Nanobody variants against a DUF1905 domain-containing protein from Actinomycetota

Target sequence: MDDYEFSAELWIWQARQEDGWTFLSVPDEVSEEIRAYAASRPPTGFGSVRVSVTIEDSTWQTSVFPGDSGRYALPIKKAVRRAQGIEAGDVATVRLRIIDS

Starting nanobody, numbered sequentially along the chain: QVQLVESGGGSVQAGGSLRLSCAASGSVSSVFAYGWFRQAPGKEREGVAALNVPLGLTYYADSVKGRFTVSLDNAKNTVYLQMNSLKPEDTALYYCAATNDFIDRGEYPSAFSYWGQGTQVTVSA

Computed backbone of the complex, before any changes:
Amino acid sequence: MDDYEFSAELWIWQARQEDGWTFLSVPDEVSEEIRAYAASRPPTGFGSVRVSVTIEDSTWQTSVFPGDSGRYALPIKKAVRRAQGIEAGDVATVRLRIIDS
Amino acid sequence: QVQLVESGGGSVQAGGSLRLSCAASGSVSSVFAYGWFRQAPGKEREGVAALNVPLGLTYYADSVKGRFTVSLDNAKNTVYLQMNSLKPEDTALYYCAATNDFIDRGEYPSAFSYWGQGTQVTVSA
Repeated sequence: MDDYEFSAELWIWQARQEDGWTFLSVPDEVSEEIRAYAASRPPTGFGSVRVSVTIEDSTWQTSVFPGDSGRYALPIKKAVRRAQGIEAGDVATVRLRIIDS
Repeated sequence: QVQLVESGGGSVQAGGSLRLSCAASGSVSSVFAYGWFRQAPGKEREGVAALNVPLGLTYYADSVKGRFTVSLDNAKNTVYLQMNSLKPEDTALYYCAATNDFIDRGEYPSAFSYWGQGTQVTVSA
């Protein structure tokens, strides 16, 4: 089983307006696992890796992207933020699984 | 509602350099990714380079990697494609593209919603 569980803070990429994107940084240990998986696969466009993500009762599929700090960035879509009542600055507990495709 | 205007195309000898510009206007604060595409006569439009705005991530086609560089000037809302060591096979009509939608990959034209009219690059032997 390749589920990873961790807690991390949501942050917003500063857009010039309030329509910025909300992300969560994947901790170093999990990011190293994702990077190792990505290195074993053909390159993708932005270096992204497809994942299944669960926060509380919300489960959805998305991609994680390489970040500047060596940590992957996980986008948290608006529907999930609304359903879970979370926003930038909050800490969420995340369960993440790499989708092998 | 994003408008894109390319400039900087022209003719150059093989080994030369050109810099393409793409001025973006309209609802540009919501753009998630910019892309550069090209199409030679009789061929499909192909991805050349792309840039993910929030994270600064880039994509380059294997055929241009190491020779082309995509960049964004956020203050001017202008995307650049610096093309070095140009080859005759780089001859094509080059398009700037943008999307407000989240996308995983920047090499596919179908992922982009807004398009410029293109600028011609011709590289002679």

All structures and effects on binding here come from computational prediction, not measurement.

1. The binder is changed by R105D in CDR3. The predicted result is no net effect on binding. R105 rests against target G45, and aspartate keeps that contact while hydrogen bonding to the glycine's backbone. Binder D104 adds hydrogen bonds to target F46 and S48, and binder A33 reaches F46. These additions bring no evident benefit, so the starting design remains the template, the best design so far.

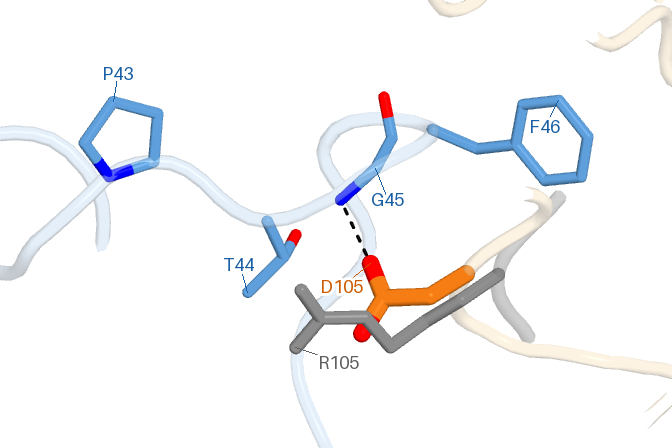
R105D beside target P43, T44, G45 and F46, with the old side chain in gray, the new one in orange and target residues in blue. Here and below, any dashes link polar atoms that lie close in one sampled model; the text counts only contacts that most of the models share.

2. For S30I in CDR1, the prediction is essentially unaltered binding. The serine only grazes target D19, and the isoleucine only grazes target W21. A hydrophobic side chain probably gains little when it buries so little surface. A backbone hydrogen bond appears between binder D104 and target F46, but the template stays as it is.

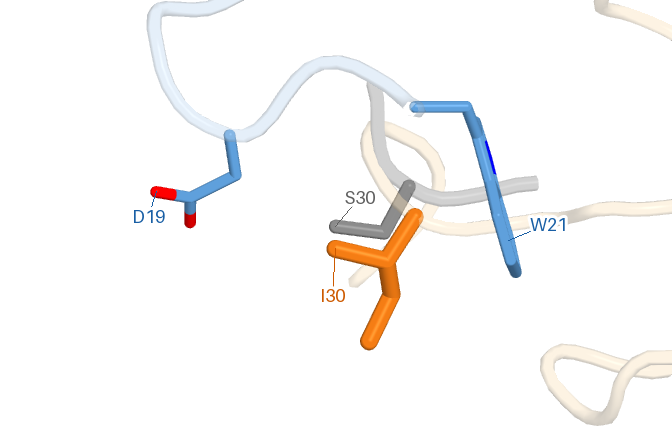
S30I with target D19 and W21.

3. L57A in CDR2 is expected to make the binder less potent than the template. The leucine lies against target F46, F65 and P66, whereas alanine reaches only F46. A lone methyl group seems too short to span this hydrophobic patch, and L57 is retained.

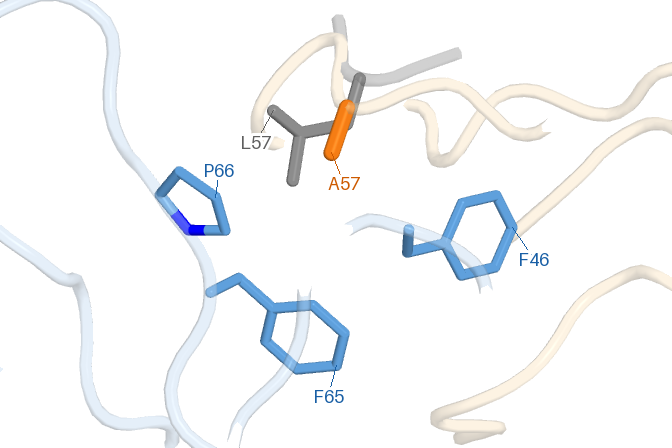
L57A among target F46, F65 and P66.

4. Consider L57T. Relative to the template, predicted affinity is sharply lowered. Threonine loses target F65 and merely brushes F46 and P66. It is shorter than leucine, branches close to the backbone and brings a hydroxyl to a nonpolar surface, which may explain why it fares even worse than alanine. The mutation is dropped.

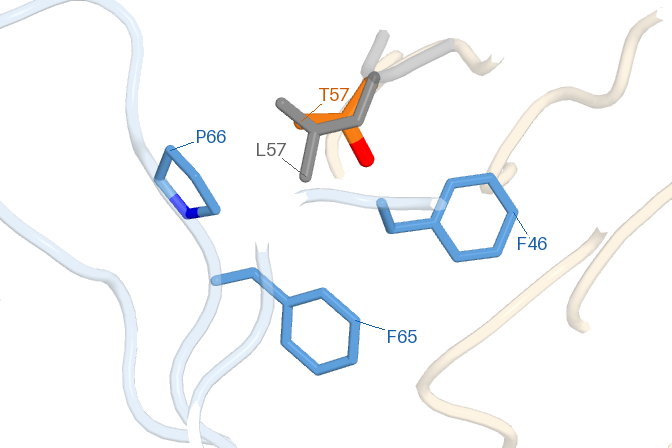
L57T facing target F46, F65 and P66.

5. The binder receives S30M in CDR1 and P54F in CDR2. Modelled binding is impaired. M30 packs against target D19 and W21, more contact than serine made. F54 keeps target W13 and F23 and adds W11, F65 and A73, but gives up proline's contact with W21 and its backbone hydrogen bond to W13. Neighboring binder L55 loses target F23, F65 and A73 and meets G67 instead. The new ring may be displacing that leucine, though the two mutations cannot be judged separately. Neither is kept.

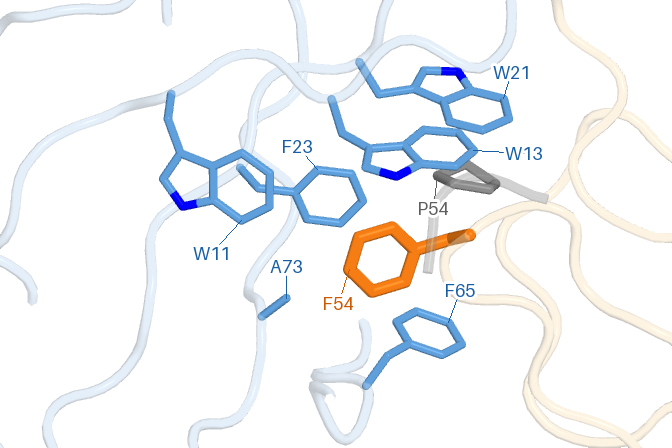
P54F with target W11, W13, W21, F23, F65 and A73.

6. With L55G in CDR2 and F102D in CDR3, the prediction is severely impaired binding. In the template, L55 covers target F23, F65 and A73, while F102 covers target F65 and P75. The variant cannot be placed reliably on the target, so its contacts are unknown. Removing one hydrophobic side chain and replacing another with a charge plausibly strips the packing around F65, but either mutation could dominate. Both are discarded.

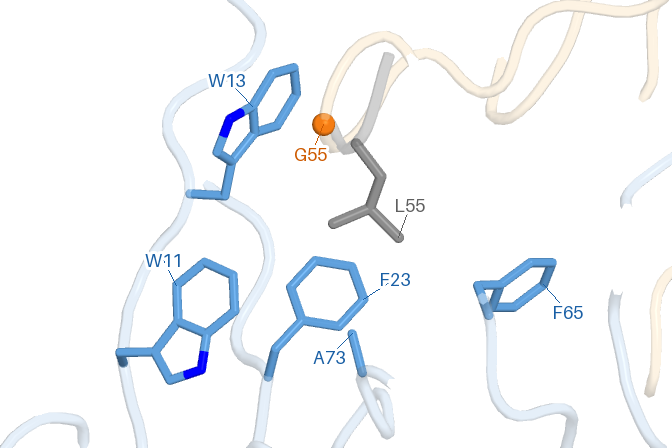
L55G with target W11, W13, F23, F65 and A73.

7. L57V in CDR2 together with I103L in CDR3 is expected to make the binder far less potent. Both original residues touch target F46, and L57 also reaches F65 and P66. No trustworthy complex emerges for the variant. Valine resembles threonine in shape, so lost reach at position 57 is a reasonable suspicion, although I103L may contribute. The template is unchanged.

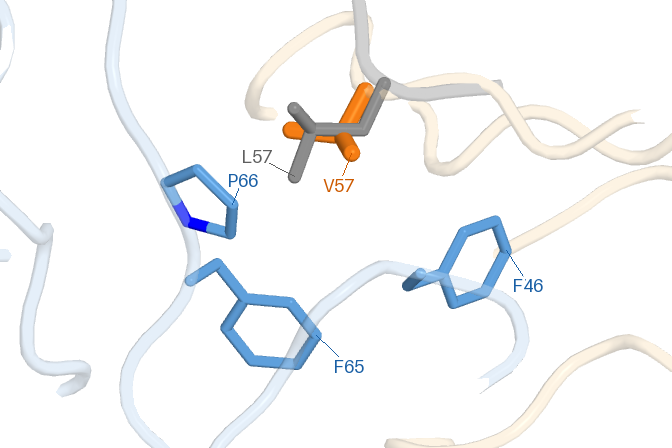
L57V beside target F46, F65 and P66.

8. Consider S29K in CDR1 with G106D in CDR3. Computed affinity falls below the template's. Position 29 moves from target Q17 to R16, bringing two positive side chains together. D106 packs against target G45 and F46 and hydrogen bonds to the F46 backbone, where glycine hardly made contact. Charge repulsion or the cost of partly burying a carboxylate could outweigh these gains, but the pair does not distinguish them. Neither mutation carries forward.

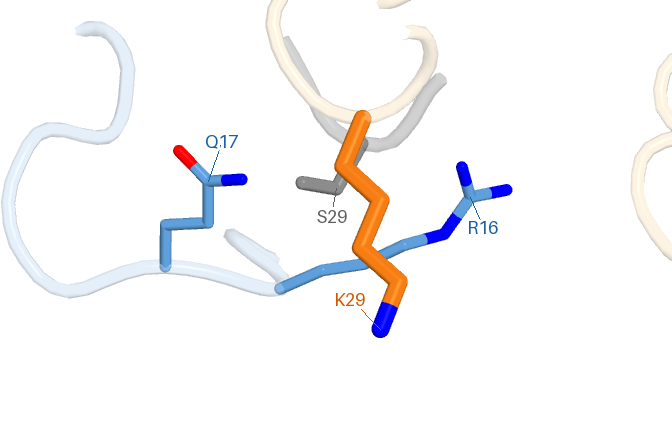
S29K near target R16 and Q17.

9. The binder takes L55E in CDR2 and D104K in CDR3. A large loss of binding is predicted, with no dependable bound structure. Template D104 forms a salt bridge with target R50 and hydrogen bonds to S48 and S63, so lysine would replace an attraction with a repulsion. Glutamate would meanwhile put a charge where L55 meets nonpolar target F23, F65 and A73. Either could account for the result, and both are rejected.

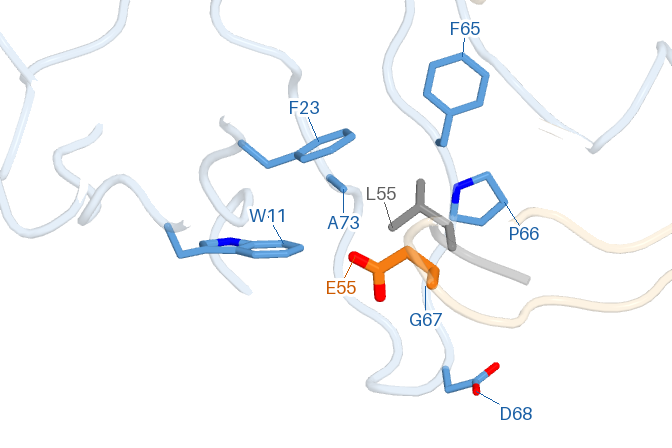
L55E with target W11, F23, F65, P66, G67, D68 and A73.

10. For D104W alone, the prediction is impaired binding. Tryptophan lies against target T44 and R50, and its backbone hydrogen bonds to F46 and S48. However, the salt bridge to R50 and the hydrogen bond to target S63 disappear, and binder F32 replaces F102 against target F65. Extra packing apparently cannot substitute for a carboxylate in this polar site, so D104 stays.

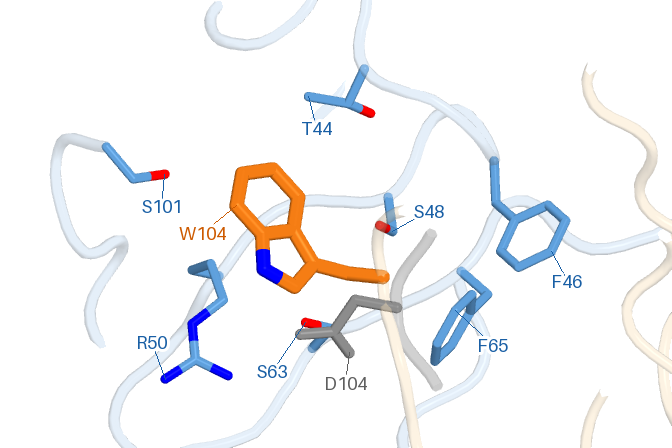
D104W with target T44, F46, S48, R50, S63, F65 and S101.

11. G106P is expected to make the binder more potent than the template. Where glycine scarcely reaches target F46, proline packs against both G45 and F46. Binder A33 also meets F46, binder D104 gains a backbone hydrogen bond to it, and binder F32 takes over from F102 at target F65. Those surrounding shifts also occur with D104W, so the likelier explanation is proline itself, which offers a compact, uncharged surface and may stiffen CDR3. This variant becomes the template.

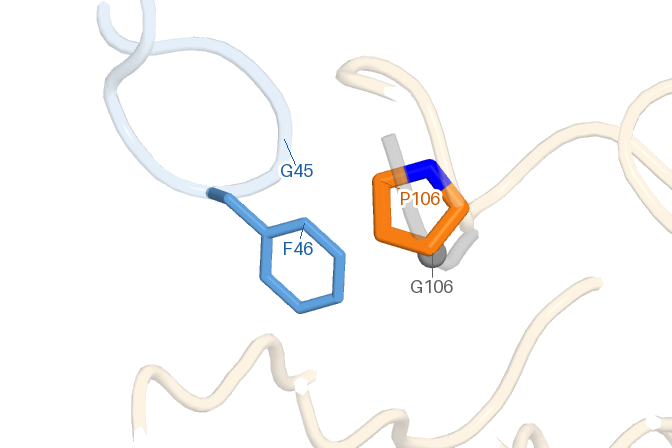
G106P against target G45 and F46.

12. Consider S29G. Predicted affinity is neither appreciably raised nor lowered. In the current template, S29 has only a glancing contact with target W21, and glycine is similarly marginal near R16, D19 and W21. The serine side chain appears to contribute little in this setting. The template keeps S29.

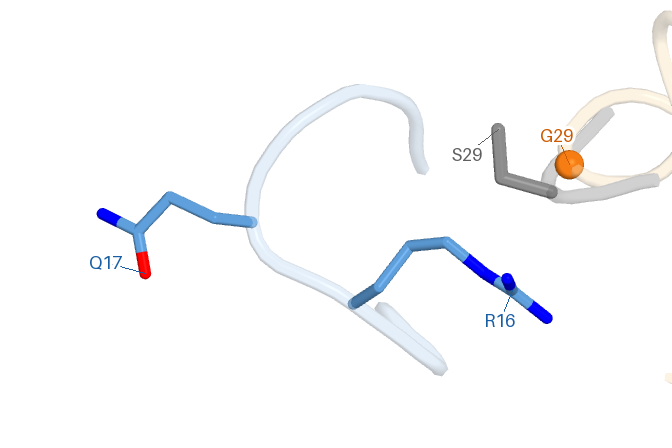
S29G near target R16 and Q17.

13. The binder is changed by L55Y. What follows in the prediction is a major impairment of binding. Tyrosine keeps target A73 and reaches W11, P66 and G67, but loses leucine's contacts with F23 and F65. The larger ring seems unable to settle between those phenylalanines, and touching other residues does not compensate. L55 is retained.

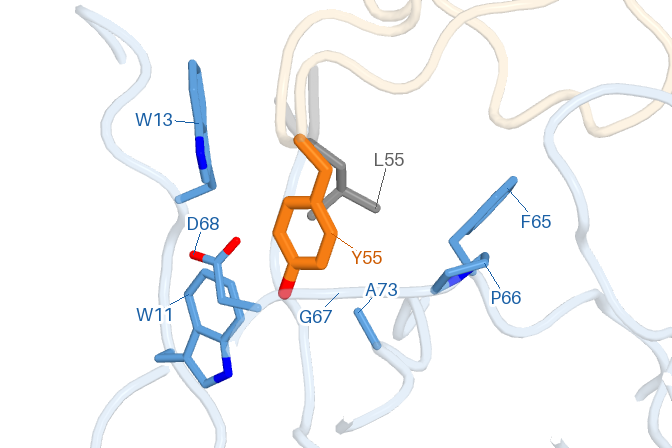
L55Y with target W11, W13, F65, P66, G67, D68 and A73.

14. For P106Y, modelled binding is greatly weakened. Tyrosine still touches target F46 but loses G45. Binder I103 also loses its packing on F46, and the backbone hydrogen bond from binder D104 to F46 is gone. A bulky ring without proline's backbone constraint probably disturbs the fit of the neighboring CDR3 residues. P106 stays.

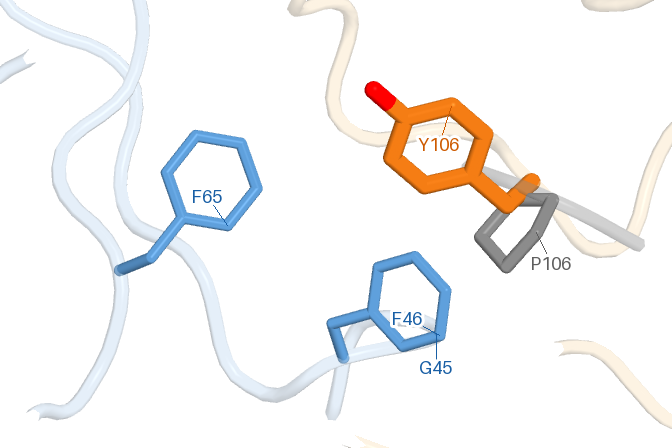
P106Y beside target G45, F46 and F65.

15. L57F and Y59R, both in CDR2, are expected to leave the binder much less potent. Template L57 spans target F46, F65 and P66, and Y59 lies over target G45 and F46. The variant's placement is too uncertain to assign contacts. Phenylalanine may crowd the leucine's space, and arginine may be a poor substitute for a flat aromatic surface, but their effects are not separable. Both are set aside.

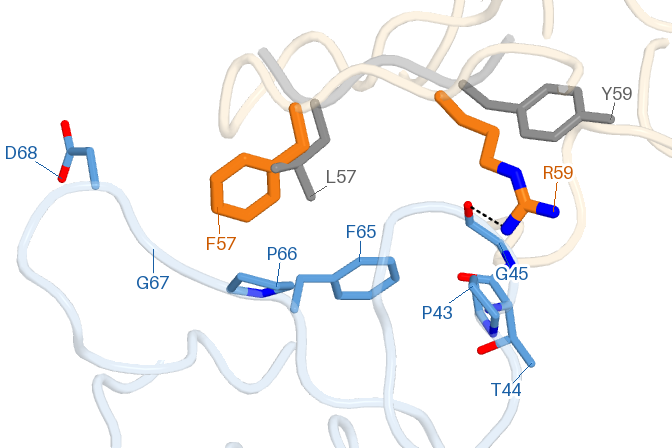
L57F and Y59R with target P43, T44, G45, F65, P66, G67 and D68.

16. Consider L51I in CDR2 with R105H in CDR3. Computed affinity is about level with the template's. Either residue at position 51 sits at the margin of target F46, and histidine touches target T44 just as arginine now does. Together with R105D, this suggests that position 105 does not need a positive charge. Neither mutation is adopted.

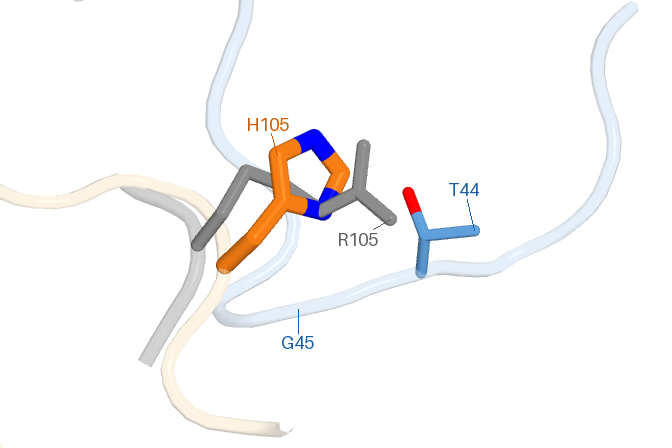
R105H beside target T44 and G45.

17. The binder is changed by N52S in CDR2. The prediction is enhanced binding. Serine packs against target F46 as asparagine did, and the only other contact change is the loss of the backbone hydrogen bond between binder P54 and target W13. The contacts do not explain the gain, although a smaller polar group may fit more easily beside the ring. This variant becomes the template.

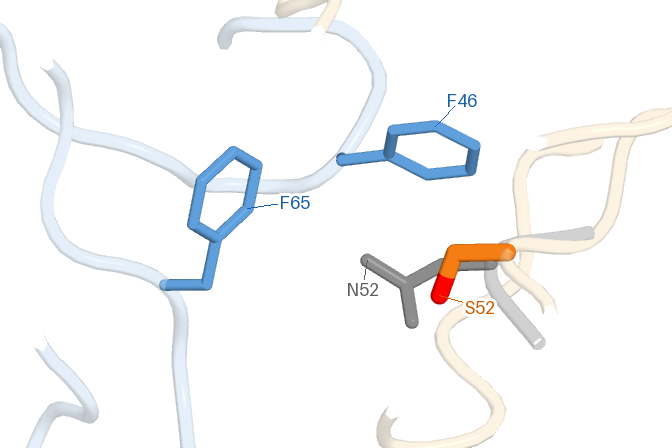
N52S with target F46 and F65.

18. For V53P in CDR2 with F102I in CDR3, the prediction is improved binding. P53 preserves valine's contact with target W13. I102 keeps the contacts that F102 now makes with target W21 and P75, and adds F65. Binder S30 gains a backbone hydrogen bond to W21, while binder L55 loses target A73. Proline may steady CDR2 and isoleucine may fit the aromatic surface more closely, but neither can be credited alone. Both carry forward.

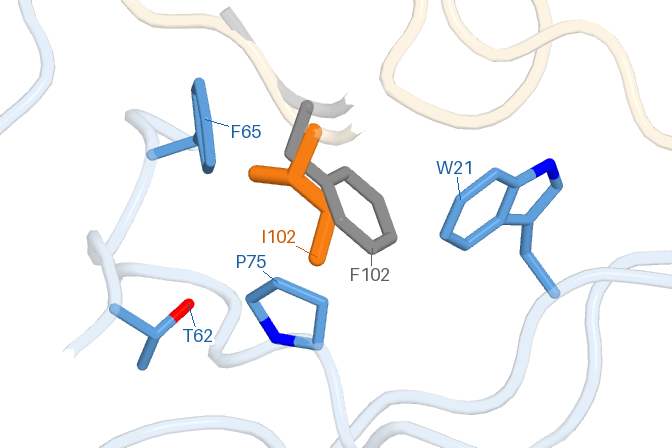
F102I with target W21, T62, F65 and P75.

The best design combines N52S, V53P, F102I and G106P, and is predicted to bind far better than the starting nanobody, with a confidently modelled interface.

Final sequence: QVQLVESGGGSVQAGGSLRLSCAASGSVSSVFAYGWFRQAPGKEREGVAALSPPLGLTYYADSVKGRFTVSLDNAKNTVYLQMNSLKPEDTALYYCAATNDIIDRPEYPSAFSYWGQGTQVTVSA

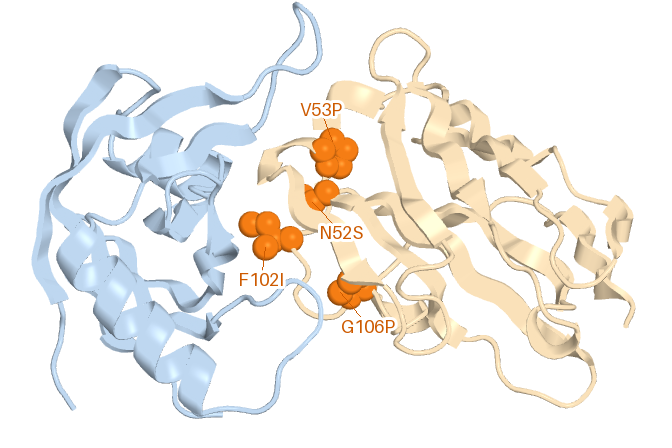
The final complex, with the target in pale blue, the binder in pale orange and side chains that differ from the start as orange spheres.

The predictions favor a binder that surrounds target F46 and covers the hydrophobic strand residues W13, W21, F23, F65 and P75. Leucine is preferred at binder positions 55 and 57, the first against target F23 and F65 and the second across F46, F65 and P66. Binder P53 and P54 cover target W13, with P54 extending to W21 and F23, while I102 bridges W21, F65 and P75. Around target F46, the favored design places small residues at 33, 50 and 52, tyrosine at 59, isoleucine at 103 and proline at 106.

The main polar requirement appears to be aspartate at binder position 104, which pairs with target R50 and hydrogen bonds to S48 and S63. CDR1 and framework residues 74 and 75 add hydrogen bonds along target R16 to W21, mostly through backbone atoms. Binder positions 29, 30 and 105 tolerate some substitutions without a predicted gain.

The predictions argue against shortening L57, placing tyrosine at 55 or 106, and trading D104 for a bulky ring. Charges at 55, 59 or 102 and phenylalanine at 54 or 57 also look unfavorable, though that evidence comes only from paired mutations. Added contacts alone are a poor guide here, and the predictions favor side chains that fit while leaving their neighbors' packing largely intact.